# Designing a minibinder against a spiralian ABC transporter domain

A tryptophan on one of the target's helices was the most distinctive residue of this site, which also took in a neighboring helix and several strands. The target was an ABC transporter domain-containing protein from Spiralia, and the binder was a 63-residue minibinder with three helices.

Target sequence: MHRAHGKMMRKLIDENELSTLNLQWWRSQIGFVSQEPILFDATIKENIAYGDTSREVPFDEIQEAAKNANIHDFIISLPQQYETNVGSKGTQLSGGQKQRIAIARALIRNPKVLLLDEATSALDTENERIVQEALDQISKGRTTIVIAHRLSTIQNSDRICVLRRGHIVESGKHDELLTLKGYYYRLAQANK

Starting binder: QHFPISIKDLIDLYKAYKDYLSPEEQEEFIELMEKLEEEEDKEVEDRALELLVKAIKRYYESQ

Predicted structure:
Amino acid sequence: MHRAHGKMMRKLIDENELSTLNLQWWRSQIGFVSQEPILFDATIKENIAYGDTSREVPFDEIQEAAKNANIHDFIISLPQQYETNVGSKGTQLSGGQKQRIAIARALIRNPKVLLLDEATSALDTENERIVQEALDQISKGRTTIVIAHRLSTIQNSDRICVLRRGHIVESGKHDELLTLKGYYYRLAQANK
Amino acid sequence: QHFPISIKDLIDLYKAYKDYLSPEEQEEFIELMEKLEEEEDKEVEDRALELLVKAIKRYYESQ
């Protein structure tokens, strides 16, 4: 049997189990950032650590994720820092601060793929800029899938996939997509 | 320098999220992988990623 028949590929796919550890590992390779993230009634530290429930995340890793998401300096400016509660009776956060905490959560497992689902669409201009800078930085070395109709661009991603209504309409690097002067190009111009 | 998702990685991701695809979507993914085994094709790869993204979103929305 050879690849031209397709039977080997179907047999490989039909192998009936992915061990529980392999399942959790593969799910850790996707970092998901939604438009309106949900922060739990918990501390900032606990909210970030939720990105990896398979272990007790070391505090140094929590801090590194927060630095990469551009939220660490804000956190340490708070009286209780990482122990600050952000739930119903806790400190009120801006949309951009919530989003950067969600970005830190998505980074905890060091994912190879980022899925950005209208990640800046609900933000005002200044918060959008701050979040976009964090997204640009963390996209280095990763594949980024962007679902947006008015989203700022992700310049540093190794591969950008632009989805509209469930379909990839363009994919490539930032400069390649700008050269095409298609949908990504028009999104980039519209957000200036 | 290269960060392509290999066919093996696509299959493993599919296995991790296939419960969030319909039977028709699952069969489509298998057919796309069979095509990629024969030759590289950007449109086929992109379509496989579309299905995985759909499954992943459904997984996270079910939380």

All structures and binding effects here were computed estimates that only experiments could confirm. In each round, a script made substitutions in the binder, and the result was compared with the baseline, the best design up to that point. The starting binder, which had no reliably modelled position on the target, was the first baseline.

## The surface around target Trp26

In round 1, L13F/Y60F probably left the binder holding the target more tightly. The complex took a defined shape, with the binder's Phe13 against target Trp26, Gln29 and Ile30, and its Phe60 against target Ile30 and Phe32. Two nonpolar rings plausibly suited this largely hydrophobic surface, though their contributions could not be separated. Both went into the baseline.

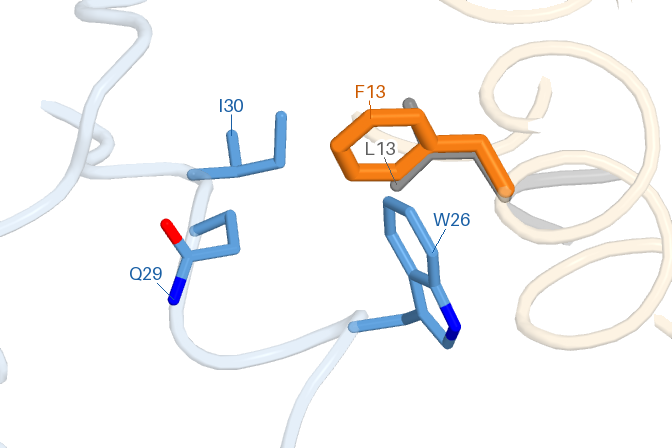
L13F beside target Trp26, Gln29 and Ile30, with the old side chain in gray, the new one in orange and target residues in blue. Throughout, dashed lines are the polar contacts of just the one model drawn; the text goes by what most predictions agree on, which may be fewer bonds.

With D9E/A16G/Y59W included, round 2 was predicted to underperform the baseline. The binder's Asp9 had rested on target Trp26, while its Ala16 backbone and Tyr59 side chain had met target Arg27. Afterward, the binder could not be placed reliably. Glycine may have loosened helix 1, or tryptophan may have fitted poorly beside the arginine. The set was dropped.

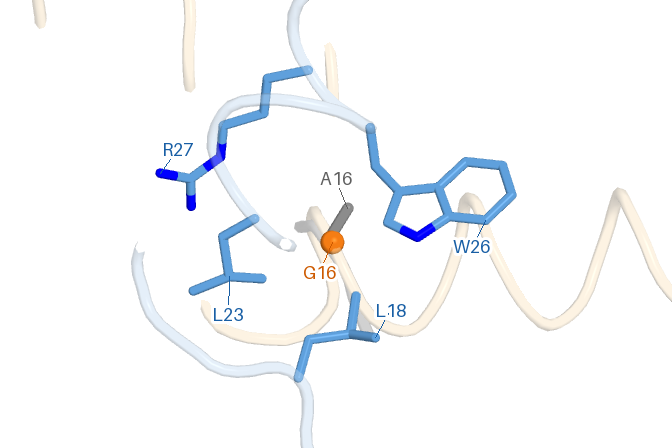
A16G near target Leu18, Leu23, Trp26 and Arg27.

The computed effect of F13L/K57R in round 3 was unfavorable for binding. The binder's Phe13 had covered the Trp26 patch and its Lys57 had formed a salt bridge with target Asp117, but the variant had no dependable binding position. Arginine kept the charge, so the lost ring or the reshaped cation could have been responsible. Neither was kept.

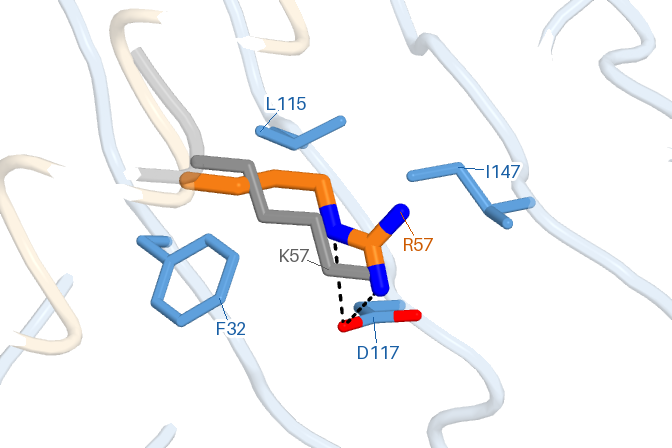
K57R among target Phe32, Leu115, Asp117 and Ile147.

With D9E/D12G, in round 4, the binder was expected to bind far more tightly. Its Glu9 lay against target Trp26 as Asp9 had, while Gly12 only grazed Trp26 and Leu18, and its Pro4 left target Thr143. The contacts did not explain so large a gain, although removing Asp12 may have spared a carboxylate an awkward place beside the indole ring. The pair joined the baseline.

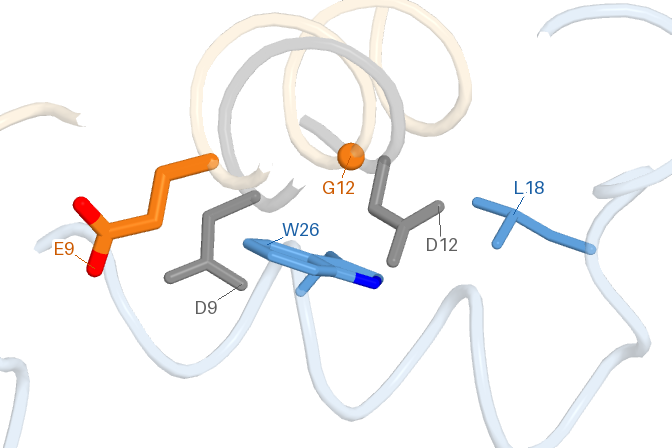
D12G and D9E beside target Leu18 and Trp26.

## The target's N-terminal helix and adjoining surfaces

Round 5's I30E/F60L probably weakened binding greatly, and was discarded. The binder's Ile30 had touched target Arg10 and Ile13, whereas Glu30 reached only Ile13. Its Leu60 kept target Phe32 but lost target Ile30, and its Glu27 lost a salt bridge to Arg10. Adding a charge at one hydrophobic contact and shrinking another likely outweighed the new contacts at target Lys112 and Val113.

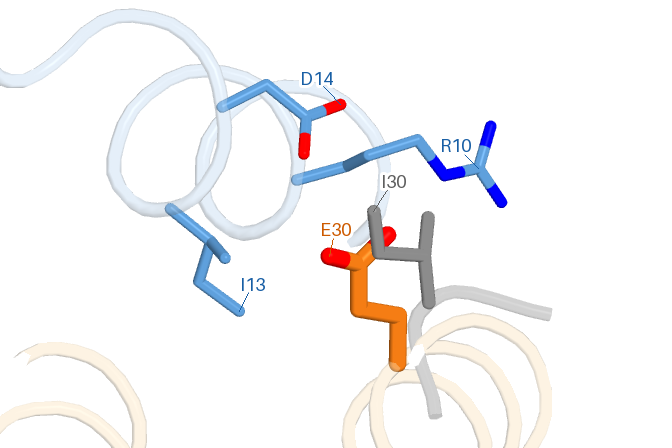
I30E near target Arg10, Ile13 and Asp14.

Carrying H2E/K15M, the round 6 binder was predicted to fall far behind the baseline. Its Glu2 put a negative charge beside target Asp158 and lacked the backbone hydrogen bond His2 had made there. Its Met15 still touched target Ile13, but gave up Leu18 and the lysine's hydrogen bonds to the backbone of target Leu12 and Asn16. Either repulsion or lost bonding could have hurt, and the baseline stood.

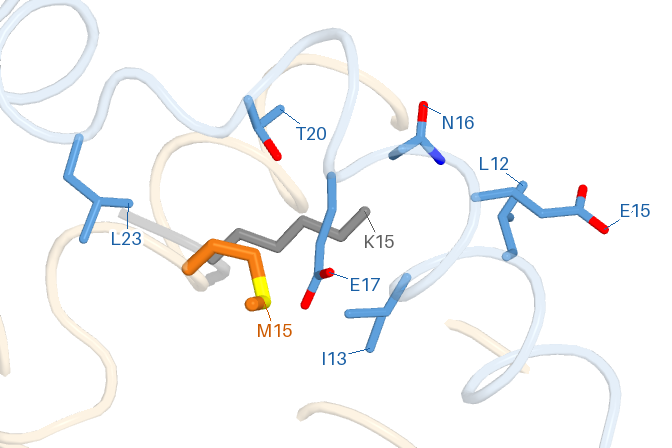
K15M near target Leu12, Ile13 and Asn16.

For K15F/D46N in round 7, the modelled effect on binding was about neutral. The binder's Phe15 traded the lysine's contacts for a place against target Asn16 and Glu17, while its Asn46 stayed on target Ile168. Its Pro4 gained contacts with target Arg159 and Cys161, perhaps offsetting losses at target Arg10 and Leu115. The lysine's hydrogen bonds thus seemed replaceable, but the pair was not adopted.

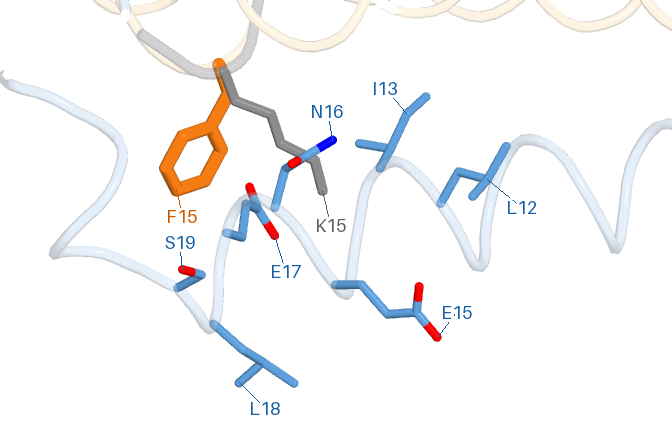
K15F near target Ile13, Asn16, Glu17 and Leu18.

With Y17W/R47N, round 8 was expected to bind much less tightly. The binder's Trp17 met target Arg27 and Ile30 just as Tyr17 had, and position 47 merely shifted a glancing contact from target His167 to Ile168. These contacts explained little, though the bulkier ring may have displaced helix 1, since binder Lys15 lost target Asn16 and Leu18. Both substitutions were set aside.

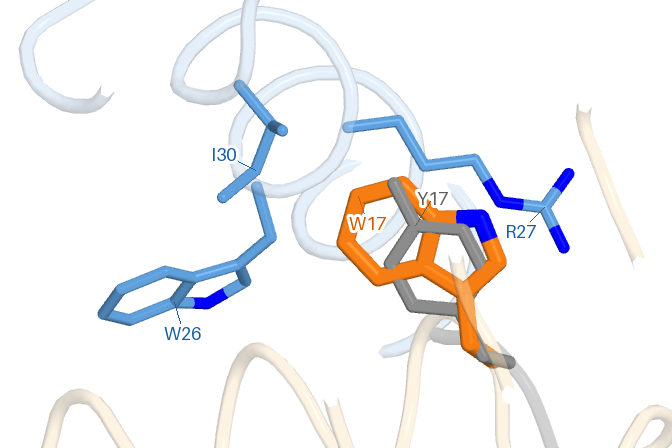
Y17W beside target Trp26, Arg27 and Ile30.

## The strands facing binder helix 3

F3M/E37T/E50L probably loosened binding in round 9, and was not retained. The binder's Glu50 had lain along target Gly166, His167 and Ile168, hydrogen bonding to His167 and the Ile168 backbone. Leu50 touched target Leu163 and Ile168, but its side chain could make no such bonds. The binder's Met3 also lost target Val113, and its Thr37 only brushed target Met9, so the cause remained unresolved.

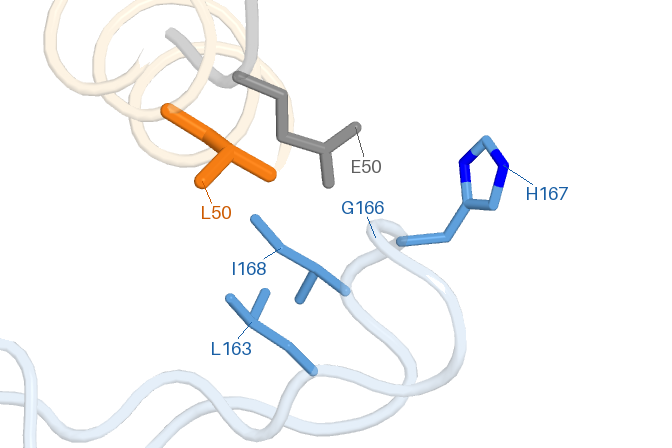
E50L beside target Leu163, Gly166, His167 and Ile168.

With E34D/V53L in place, round 10 was predicted to trail the baseline badly. The binder's Glu34 had lain over target Gly6 and Met9 and formed a salt bridge with Arg10, which the shorter Asp34 scarcely reached. Its Leu53 kept target Ile145 and Leu163 but lost Leu115. Both conservative substitutions were rejected, and reach and shape seemed to matter as well as chemical class.

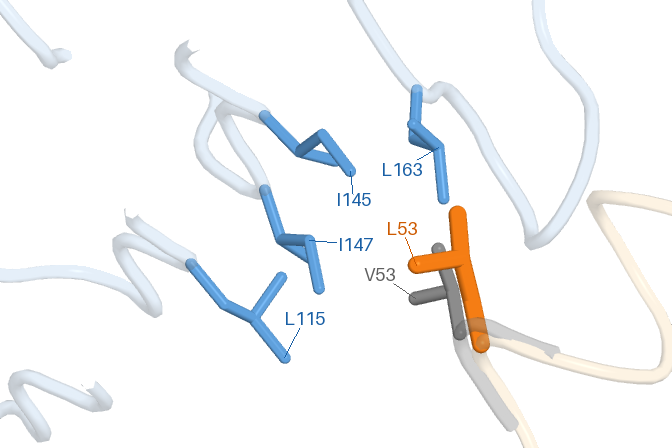
V53L among target Leu115, Ile145, Ile147 and Leu163.

In round 11, the computed effect of E37T/E50T was strongly unfavorable. The binder's Thr37 kept its contact with target Met9, but Thr50 only skimmed target Leu163 and Ile168, without the glutamate's hydrogen bonds. Threonine was presumably too short to reach those partners. The baseline was unchanged.

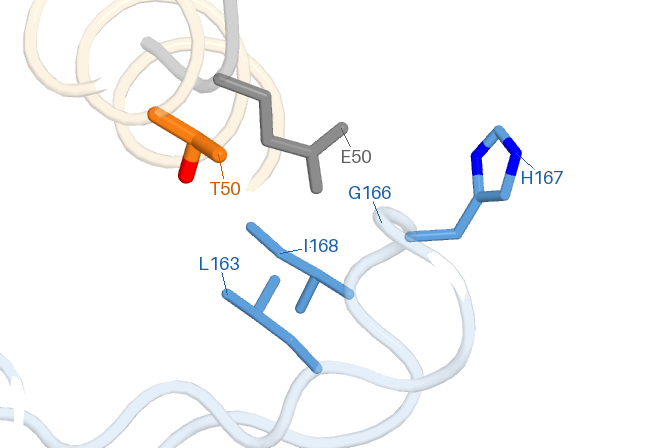
E50T near target Leu163, Gly166, His167 and Ile168.

## Across the helical and strand faces

With E9Q/A16I, the round 12 binder was expected to bind far more weakly, and it was passed over. Its Glu9 and Ala16 had both rested on target Trp26, with the Ala16 backbone hydrogen bonded to Arg27. The variant had no trustworthy placement. A branched isoleucine may have crowded this close approach, although the lost charge at position 9 could also have mattered.

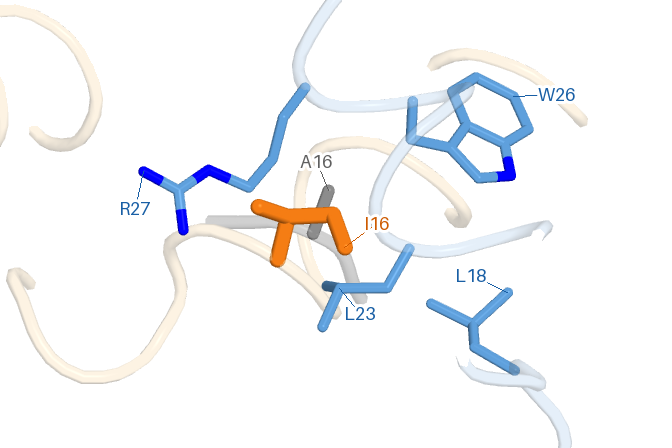
A16I near target Leu18, Leu23, Trp26 and Arg27.

E9D/E37D/D46L, in round 13, probably cost a great deal of affinity. Yet the binder's Asp9 kept target Trp26 and added a salt bridge to Lys112, and its Asp37 kept target Met9 and added a hydrogen bond to His5. Its Leu46 moved from target Ile168 to Arg159 and Cys161. Losses elsewhere, at target Leu12, Ile13 and Ile168, suggested a poorer overall fit despite the new polar bonds. None was carried forward.

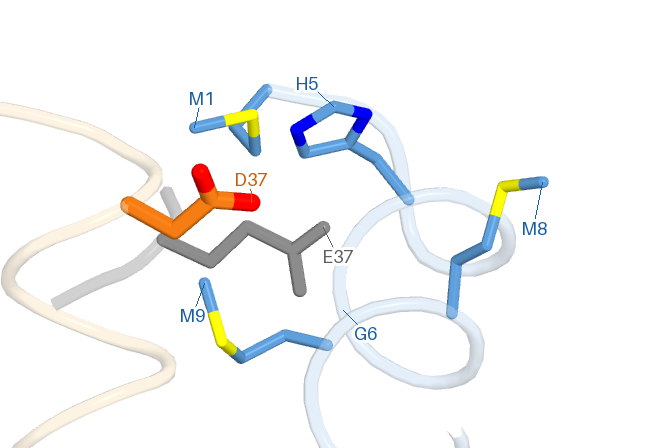
E37D beside target His5, Gly6 and Met9.

With E27K/E50T included, round 14 was predicted to underperform the baseline. The binder's Lys27 made no stable contact where Glu27 had paired with target Arg10, as might be expected of two positive charges. Its Thr50 again lacked the glutamate's hydrogen bonds, and the whole binder shifted, pulling its Ile30 off target Arg10 and Ile13. The pair was dropped.

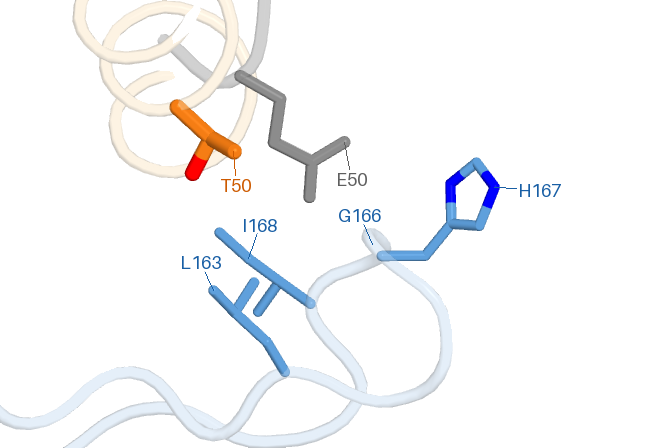
E50T beside target Leu163, His167 and Ile168.

The modelled effect of Q1N/Y17G in round 15 was heavily unfavorable, and the baseline held. The binder's Gln1 had only brushed target Asp158, whereas its Tyr17 had covered target Arg27 and Ile30. The variant could not be positioned with confidence. Replacing a ring with glycine in a helix was the likelier cause, though it was not tested alone.

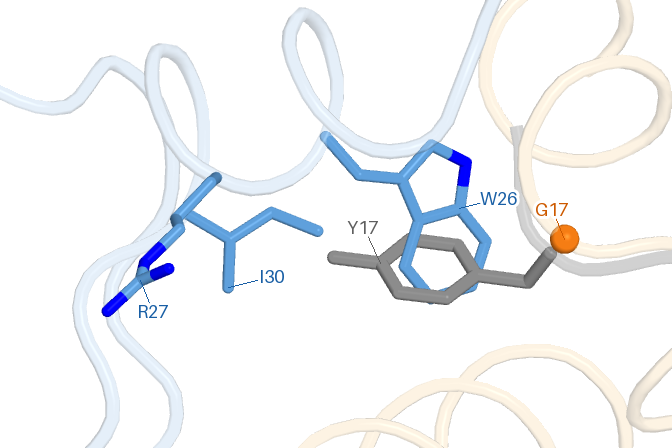
Y17G near target Trp26, Arg27 and Ile30.

With G12I/E50Q/E61K, round 16 was expected to bind much less tightly. The binder's Ile12 pressed against target Trp26, while its Glu9 lost that contact. Its Gln50 exchanged the glutamate's contacts for a hydrogen bond to the backbone of target Gly166. Its Lys61 removed a like-charge approach to target Asp117 but found no steady partner, so any relief evidently fell short. The set was discarded.

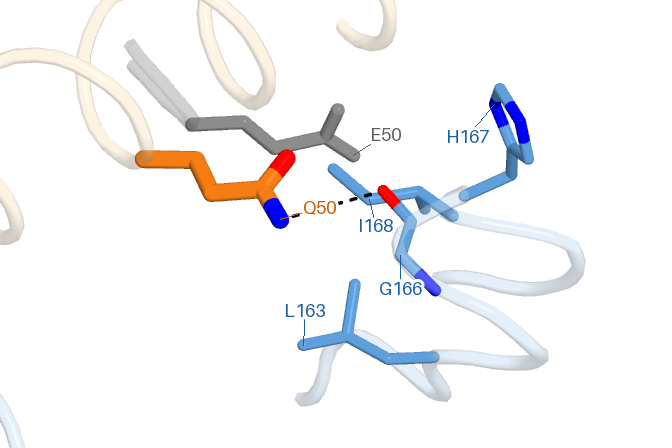
E50Q beside target Leu163, Gly166, His167 and Ile168.

Round 17's G12S/F13W probably left binding far weaker. The binder's Ser12 lay against target Trp26, and its Trp13 kept the phenylalanine's partners while adding target Val113. No lost contact explained the result, though extra bulk at adjacent positions may have strained the fit. Neither substitution was kept.

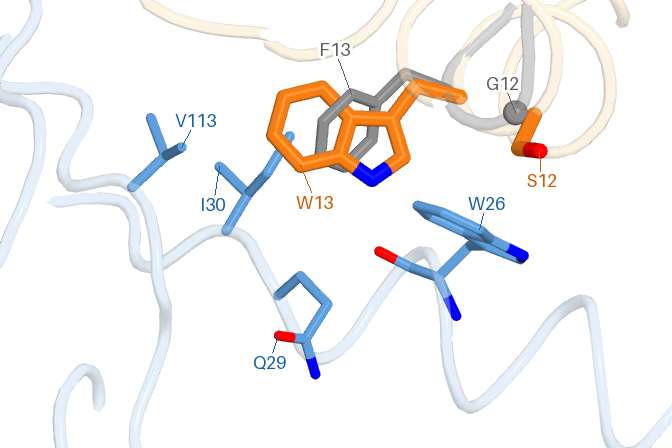
F13W and G12S beside target Trp26, Gln29, Ile30 and Val113.

## The binder's N-terminal loop

With H2N/P4L/I5F included, round 18 was predicted to outbind the baseline. The binder's Asn2 gave up the histidine's contacts with target Asp158. Its Leu4, unlike Pro4, settled against target Thr143, Arg159 and Cys161, and the backbones of binder Phe3 and Leu4 hydrogen bonded to Arg159. Its Phe5 rested on target Val113, which Ile5 had only grazed. Replacing proline restored a backbone NH and may have let the loop lie along the strands. All three were carried forward.

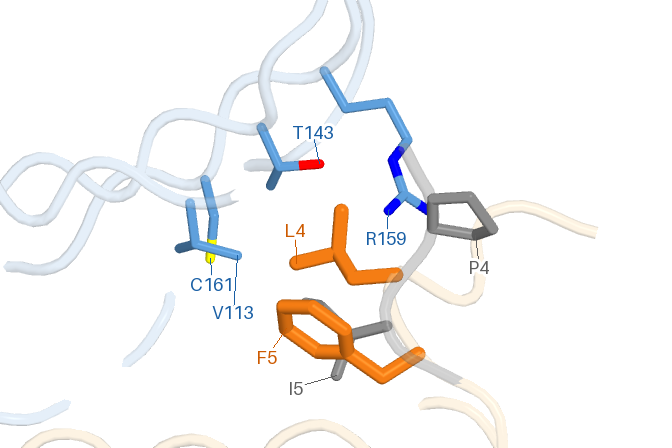
P4L and I5F beside target Val113, Thr143, Arg159 and Cys161.

## What the target wanted from a binder

The round 18 design was the best overall, combining H2N/P4L/I5F/D9E/D12G/L13F/Y60F. It had a confidently modelled interface and was predicted to bind far better than the starting binder.

Final binder: QNFLFSIKELIGFYKAYKDYLSPEEQEEFIELMEKLEEEEDKEVEDRALELLVKAIKRYFESQ

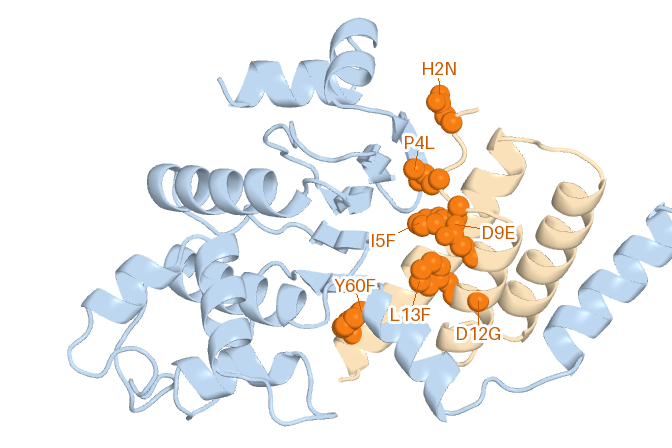
The final complex, with the target in pale blue, the binder in pale orange and side chains that differ from the start as orange spheres.

Because substitutions always came in groups, preferences at single positions remained inferences. Around target Trp26, Arg27, Ile30 and Phe32, the predictions favored phenylalanine at binder positions 13 and 60 and tyrosine at 17, with Glu9, Gly12 and Ala16 fitting close to the tryptophan. On the target's N-terminal helix, they favored binder Glu27 and Glu34 for pairing with Arg10, alongside a nonpolar Ile30.

On the strands, they favored binder Glu50 against target His167 and Ile168, a compact Val53 among target Leu115, Ile145 and Leu163, and Lys57 opposite target Asp117. They also favored hydrophobic side chains at binder positions 4 and 5, with the loop backbone bonded to target Arg159.

The predictions argued against designs that put tryptophan at binder position 13 or 17, glycine at 16 or 17, or added bulk at 12 or 16. Replacing Glu50, shortening Glu34 and introducing like charges beside target Arg10 or Asp158 likewise appeared only in designs predicted to bind more weakly.